# Design review: a nanobody against UPF0235 protein UT36_C0004G0022

The target is UPF0235 protein UT36_C0004G0022, from an unclassified member of Candidatus Peregrinibacteria.

Target sequence, possibly a single domain: MDKTIPRYYRLKVIPKSSTTELVEIMSDGTLKIRVAAPPEKGKANAELIKFLSNHFGVLKTAITIVSGKSEPLKLIRITK

Starting nanobody, numbered sequentially rather than by an antibody scheme: QVQLVESGGGLVQPGGSLRLSCAASGSGGIILLMGWYRQAPGEQRESVASMAIGGTADYADSVKGRFTISRDNAKNTVALQMNSLKPEDTAVYYCHAQRQYLGRTDDYWGQGTQVTVSS

Every structure and binding outcome here is a computational prediction, and none comes from an experiment.

## CDR2 and CDR1 near target Tyr8 and Asp28

When p.Ala52Pro is modeled in CDR2 of the starting nanobody, the complex is stabilized. Ala52 only grazes target Tyr8 and Leu75, whereas the proline ring rests against Tyr8. Binder Ile53 also comes to lie on target Leu75, and framework Tyr37 on target Ile5. Proline adds nonpolar surface and restricts the backbone, and either effect could help seat the loop. This design becomes the template, the best so far and the base for the next mutation.

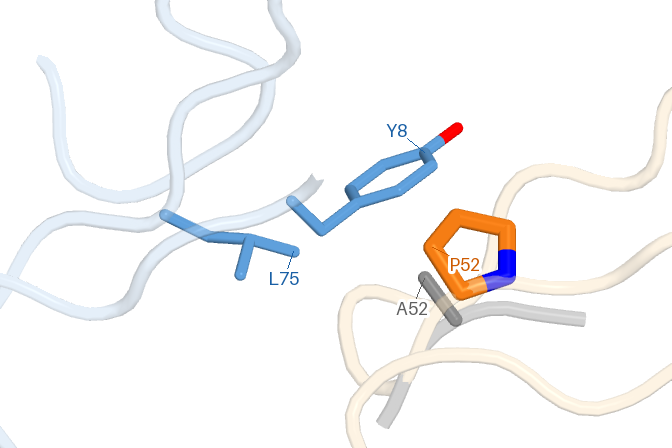
The p.Ala52Pro site with target Tyr8 and Leu75, showing the old side chain in gray, the new one in orange and target residues in blue. In every panel, a dashed line is a polar contact in that particular model; the text goes by what most predictions agree on, which may be fewer bonds.

The binder with p.Leu33Tyr, in CDR1, is expected to bind less avidly than the template. Both side chains lie against target Tyr8. Elsewhere, binder Thr105 gains contacts with target Arg7 and Tyr8, while binder His96 leaves target Ile5. The larger ring may nudge the binder into a poorer fit, though the contacts do not settle the cause. Leu33 stays.

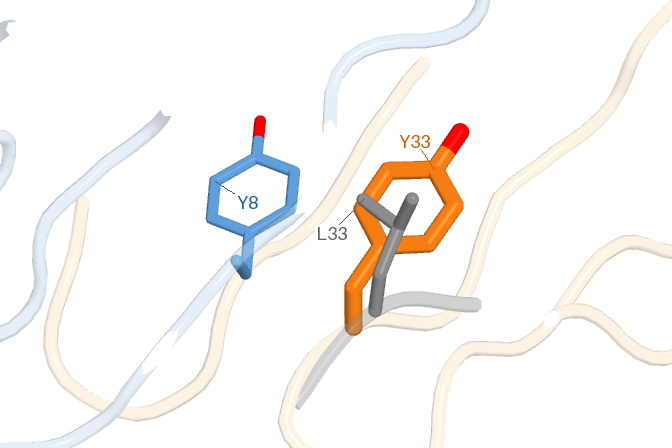
Binder mutation p.Leu33Tyr beside target Tyr8.

Placed in the template, p.Leu33Glu leaves predicted binding about where it was. Glutamate still leans on target Tyr8, presumably through its methylene groups. Binder Asp58 gains a salt bridge to target Arg77, and binder Asp107 meets target Ile5 as Tyr37 and His96 lose it. These changes may offset one another, and the mutation is not kept.

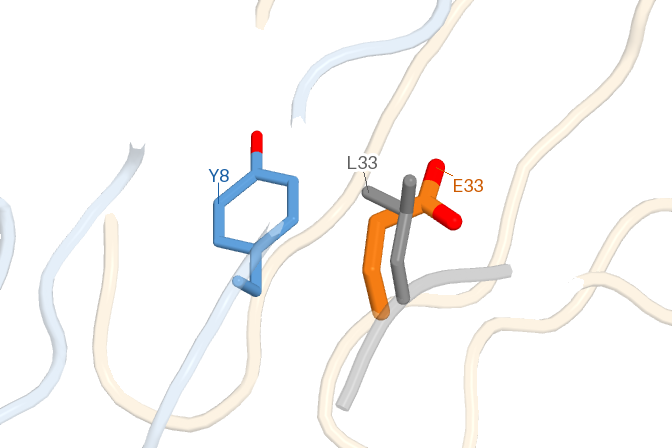
Binder mutation p.Leu33Glu beside target Tyr8.

The CDR1 mutation p.Leu32Tyr is a large loss for predicted binding. Leu32 nestles among target Tyr8, Tyr9, Arg10 and Leu75, but with tyrosine the binder cannot be placed reliably on the target, so there are no new contacts to interpret. A plausible inference is that this site has no room for a rigid aromatic ring. The template stands.

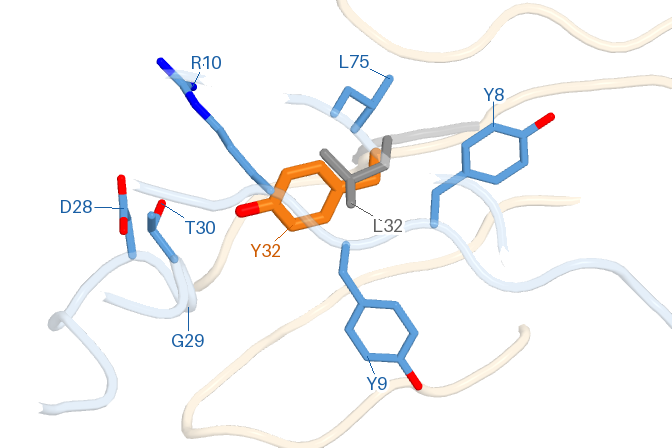
The p.Leu32Tyr site among target residues including Tyr8, Tyr9, Arg10 and Leu75.

Taken on its own, p.Gly29Lys in CDR1 appears to disfavor binding in the model. Gly29 skims target Asp28, and the lysine merely brushes target Ser27, forming no salt bridge with the aspartate. Binder Leu32 loses target Arg10, and binder His96 loses target Ile5. Glycine may permit a loop shape that lysine disturbs, and it is retained.

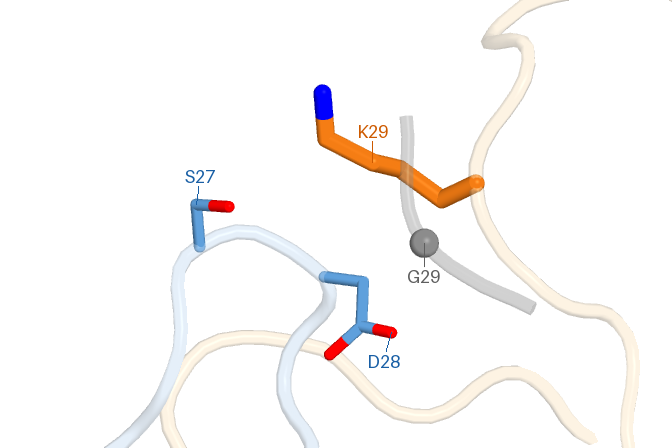
Binder mutation p.Gly29Lys with target Ser27 and Asp28.

For the p.Leu32Ile variant, binding is predicted to improve. Isoleucine keeps the leucine's contacts with target Tyr8, Arg10 and Leu75 but gives up Tyr9. Binder Pro52 replaces Ile53 against target Leu75, and framework Gln44 reaches target Met1. Since residue 32 gains no partner, the benefit may come from shape, with branching close to the backbone suiting this site. The template now carries Ile32 and Pro52.

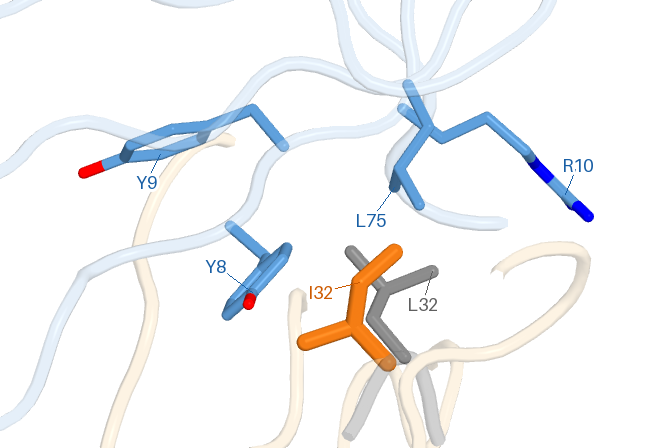
The p.Leu32Ile site with target Tyr8, Tyr9, Arg10 and Leu75.

## CDR3 and CDR2 near target Arg7, Ser67 and Ile5

Modeling p.Thr105Val in CDR3 destabilizes the complex. Thr105 hydrogen-bonds to target Arg7 through both its side chain and its backbone, and lies against target Tyr9. Valine, similar in shape but without a hydroxyl, touches both residues and hydrogen-bonds to neither. Nearby packing is both gained and lost, so the missing polar bonds are the likeliest explanation. Thr105 stays.

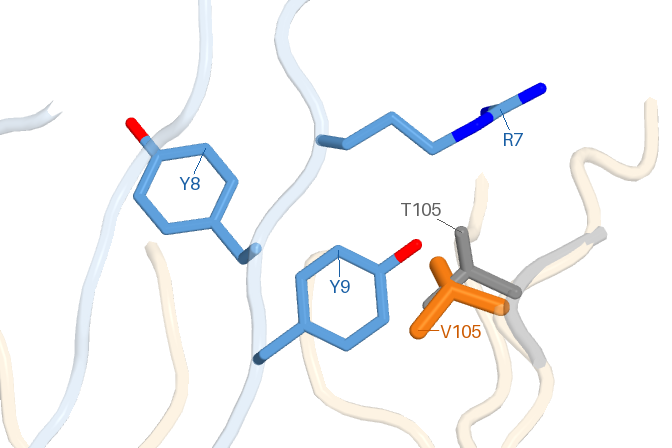
Binder mutation p.Thr105Val with target Arg7, Tyr8 and Tyr9.

With p.Gly54Asn in CDR2, the binder is expected to bind more avidly than the template. Glycine scarcely reaches target Ser67, while asparagine settles against both Ser67 and Leu75. Binder Ile53 takes over from Pro52 at target Leu75, and binder Gln44 lets go of target Met1. A modest polar side chain seems to fill unused space on this partly polar surface. Asn54 joins Ile32 and Pro52 in the template.

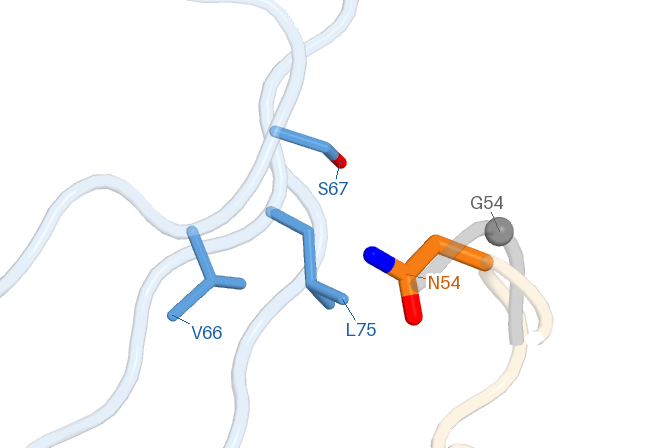
The p.Gly54Asn site with target Val66, Ser67 and Leu75.

Introducing p.His96Met at the base of CDR3 leaves computed binding essentially where it was. Histidine rests on target Ile5, whereas methionine makes only glancing contact. This contact may matter little because binder Tyr37 and Trp109 also cover Ile5. The template keeps His96.

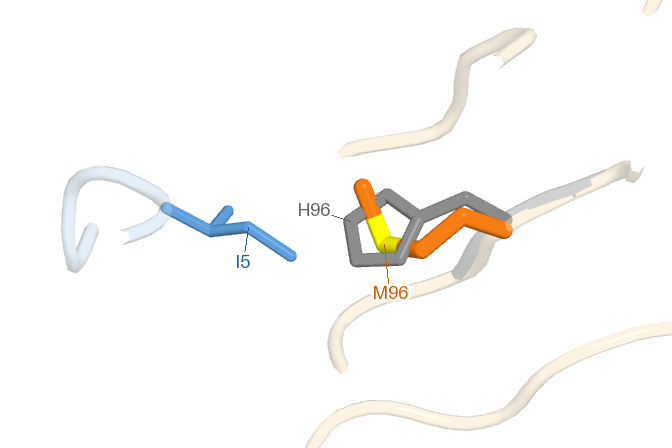
Binder mutation p.His96Met beside target Ile5.

In CDR3, p.Asp107Trp is a large predicted loss for binding. Aspartate forms a salt bridge with target Arg7, which tryptophan replaces with packing against target Ile5 and Arg7. Binder Ile53, His96 and Gln98 lose packing contacts, although Thr105 gains a hydrogen bond to the backbone of target Tyr8. The lost charge pair and the added bulk probably both contribute. Asp107 is retained.

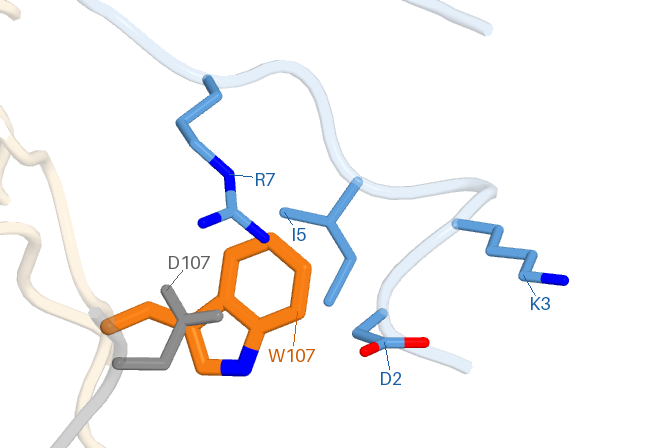
The p.Asp107Trp site with target Asp2, Lys3, Ile5 and Arg7.

## Around target Arg10 and Arg7

By itself, p.Ile32Asp appears to disfavor modeled binding strongly. Aspartate forms a salt bridge with target Arg10 but surrenders the isoleucine's packing against target Tyr8, Arg10 and Leu75. Binder Ile30 also loses target Asp28. Stripping water from a carboxylate is costly, and in this largely nonpolar setting the ion pair seems unable to repay that cost. Ile32 stays.

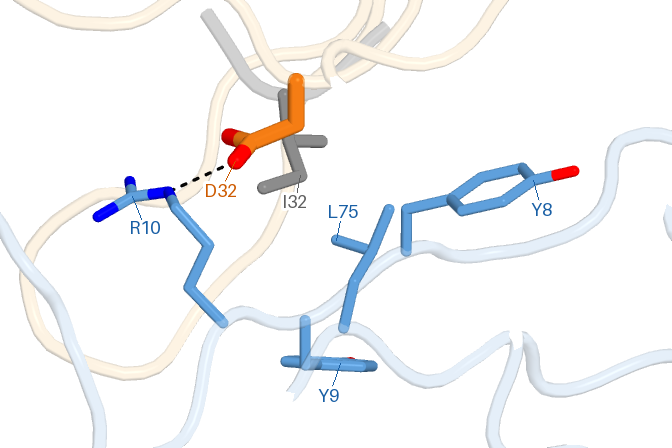
Binder mutation p.Ile32Asp with target Tyr8, Tyr9, Arg10 and Leu75.

For the CDR2 variant p.Ile53Asp, predicted binding deteriorates. The side chain trades its nonpolar contact with target Leu75 for a salt bridge with target Arg10, and no other contact changes. As at binder position 32, covering the hydrophobic surface appears to be worth more than pairing with this arginine. The design is set aside.

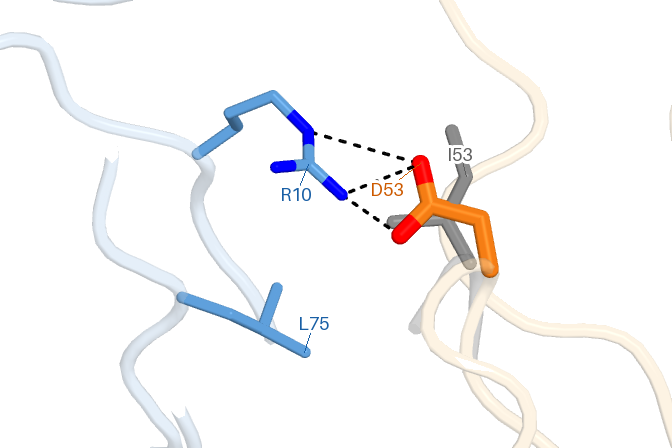
The p.Ile53Asp site with target Arg10 and Leu75.

When p.Gln98Ser is modeled in CDR3, the complex becomes less stable. Glutamine hydrogen-bonds to the backbone of target Pro6 and Tyr8 while lying along Arg7. Serine bonds to Arg7 instead and is presumably too short to span those backbone groups. Binder Thr105 also loses its backbone hydrogen bond to Arg7, and binder Asp107 replaces Tyr37 on target Ile5. Gln98 remains.

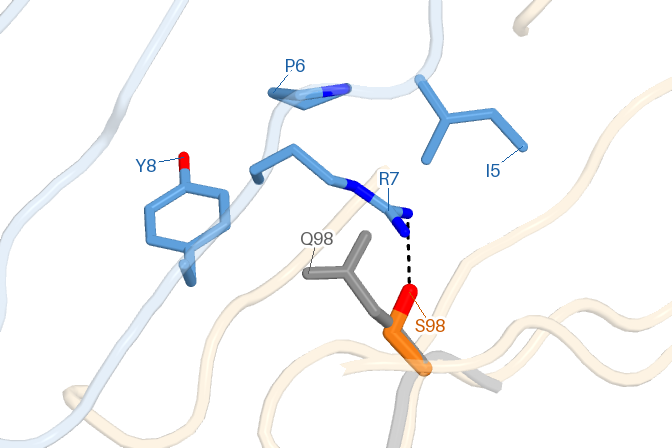
Binder mutation p.Gln98Ser with target Ile5, Pro6, Arg7 and Tyr8.

The binder carrying p.Ile30Tyr in CDR1 is predicted to hold the target less tightly than the template does. Isoleucine lies against target Arg10 and Asp28. Tyrosine keeps the Arg10 contact and adds a hydrogen bond there, but loses Asp28. Binder Ile32 gains target Tyr9 while binder Tyr37 leaves target Ile5, suggesting that the ring shifts the fit at a cost. The template is unchanged.

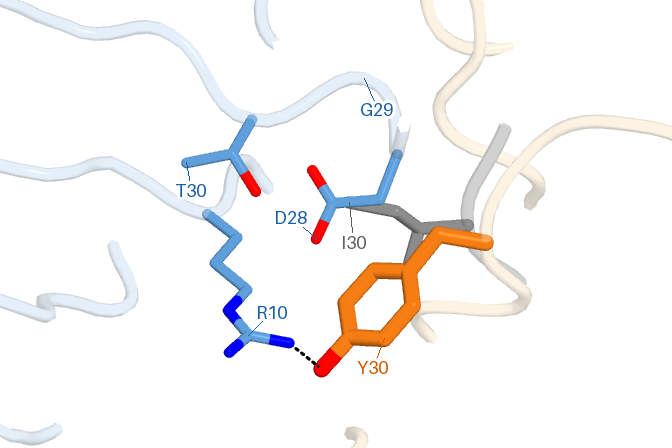
The p.Ile30Tyr site with target Arg10, Asp28, Gly29 and Thr30.

Placing p.Asp107Tyr in the template shifts computed binding unfavorably. Tyrosine lies against target Ile5 and Arg7 and hydrogen-bonds to the Ile5 backbone, but the salt bridge with Arg7 is gone. Binder Ile53, His96 and Gln98 lose the same contacts as with tryptophan. The new hydrogen bond may explain why this penalty is smaller, yet neither aromatic residue makes up for the aspartate, which stays.

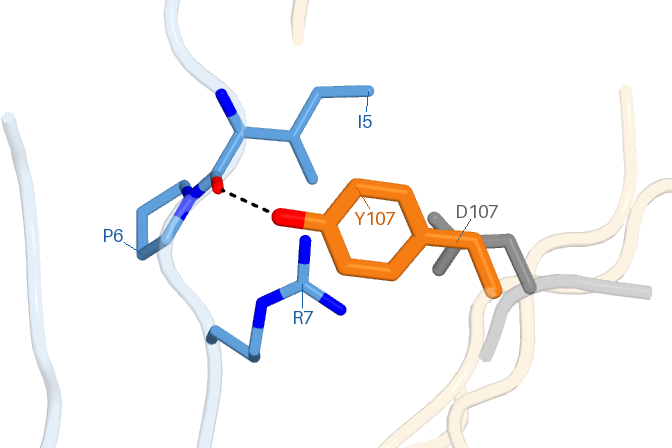
Binder mutation p.Asp107Tyr with target Ile5, Pro6 and Arg7.

## Aliphatic side chains of CDR1 and CDR3

The mutation p.Ile30Val is predicted to be roughly binding-neutral. The shorter valine only brushes target Arg10 and Asp28, where isoleucine makes fuller contact. Together with the tyrosine result, this suggests that binder position 30 tolerates trimming better than added bulk. The template keeps Ile30.

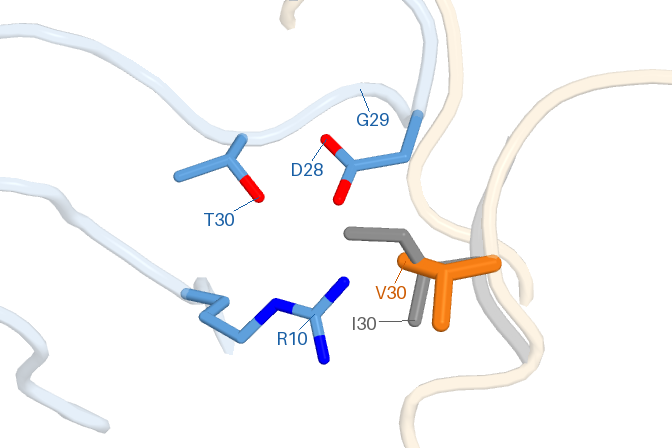
The p.Ile30Val site with target Arg10, Asp28, Gly29 and Thr30.

Taken alone, p.Ile32Val appears binding-neutral in the model. Valine stays against target Tyr8 but lacks the isoleucine's contacts with target Arg10 and Leu75. Across the variants at this position, a compact, nonpolar, beta-branched side chain seems to matter more than how far it reaches. With no clear gain, Ile32 is kept.

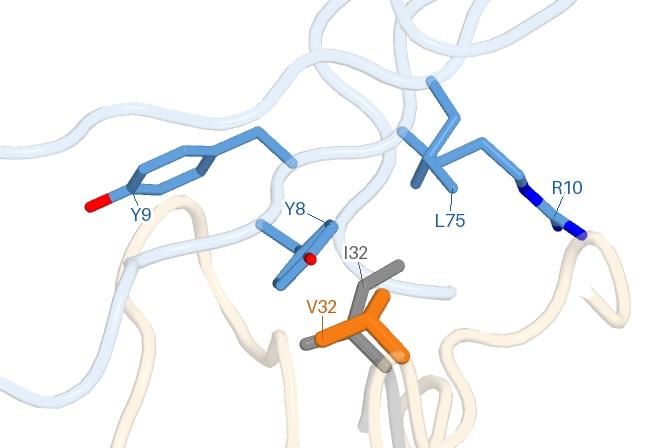
Binder mutation p.Ile32Val with target Tyr8, Tyr9, Arg10 and Leu75.

For the CDR3 variant p.Leu102Glu, predicted binding persists about unchanged. Leucine and glutamate alike make only faint contact with target Ile25. The position probably sits at the rim of the interface, where a charge can remain in water. The mutation is not carried forward.

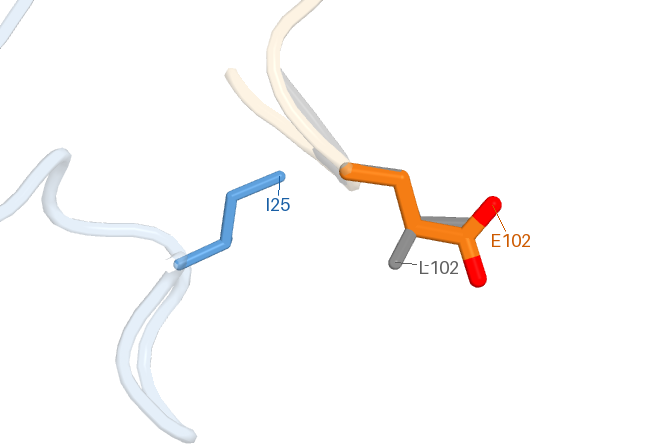
Binder mutation p.Leu102Glu beside target Ile25.

## The whole interface

The best design combines p.Leu32Ile, p.Ala52Pro and p.Gly54Asn. It is predicted to bind far better than the starting nanobody, and its interface is modeled with confidence.

Final sequence: QVQLVESGGGLVQPGGSLRLSCAASGSGGIIILMGWYRQAPGEQRESVASMPINGTADYADSVKGRFTISRDNAKNTVALQMNSLKPEDTAVYYCHAQRQYLGRTDDYWGQGTQVTVSS

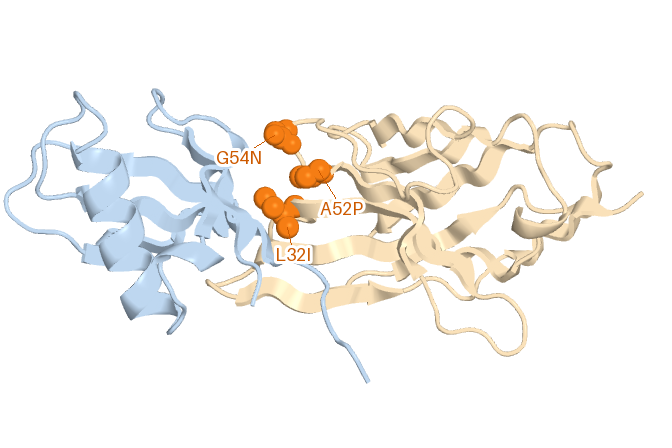
The final complex, with the target in pale blue, the binder in pale orange and the side chains that differ from the start as orange spheres.

The predictions favor a binder that follows the target from Ile5 to Arg10 and covers the neighboring Leu75. Around target Tyr8 and Leu75, they favor compact packing: isoleucine or valine at binder position 32, proline at 52 and isoleucine at 53, with asparagine at 54 extending the contact to target Ser67. Glycine is preferred to lysine at binder position 29.

Around target Arg7, they favor specific polar partners from CDR3: a glutamine at 98 long enough to reach the target backbone, a threonine hydroxyl at 105 and a negative charge at 107. Binder Gln100 hydrogen-bonds to the backbone of target Arg10 and Gly29, and framework Tyr37 and Trp109 cover target Ile5, though no mutation tests these roles. The binder tolerates valine at 30, glutamate at 33 or 102 and methionine at 96, each without a predicted gain.

The predictions argue against aromatic replacements at binder positions 30, 32, 33 and 107, against removing the polar contacts of CDR3, and against trading nonpolar packing at 32 or 53 for a salt bridge with target Arg10.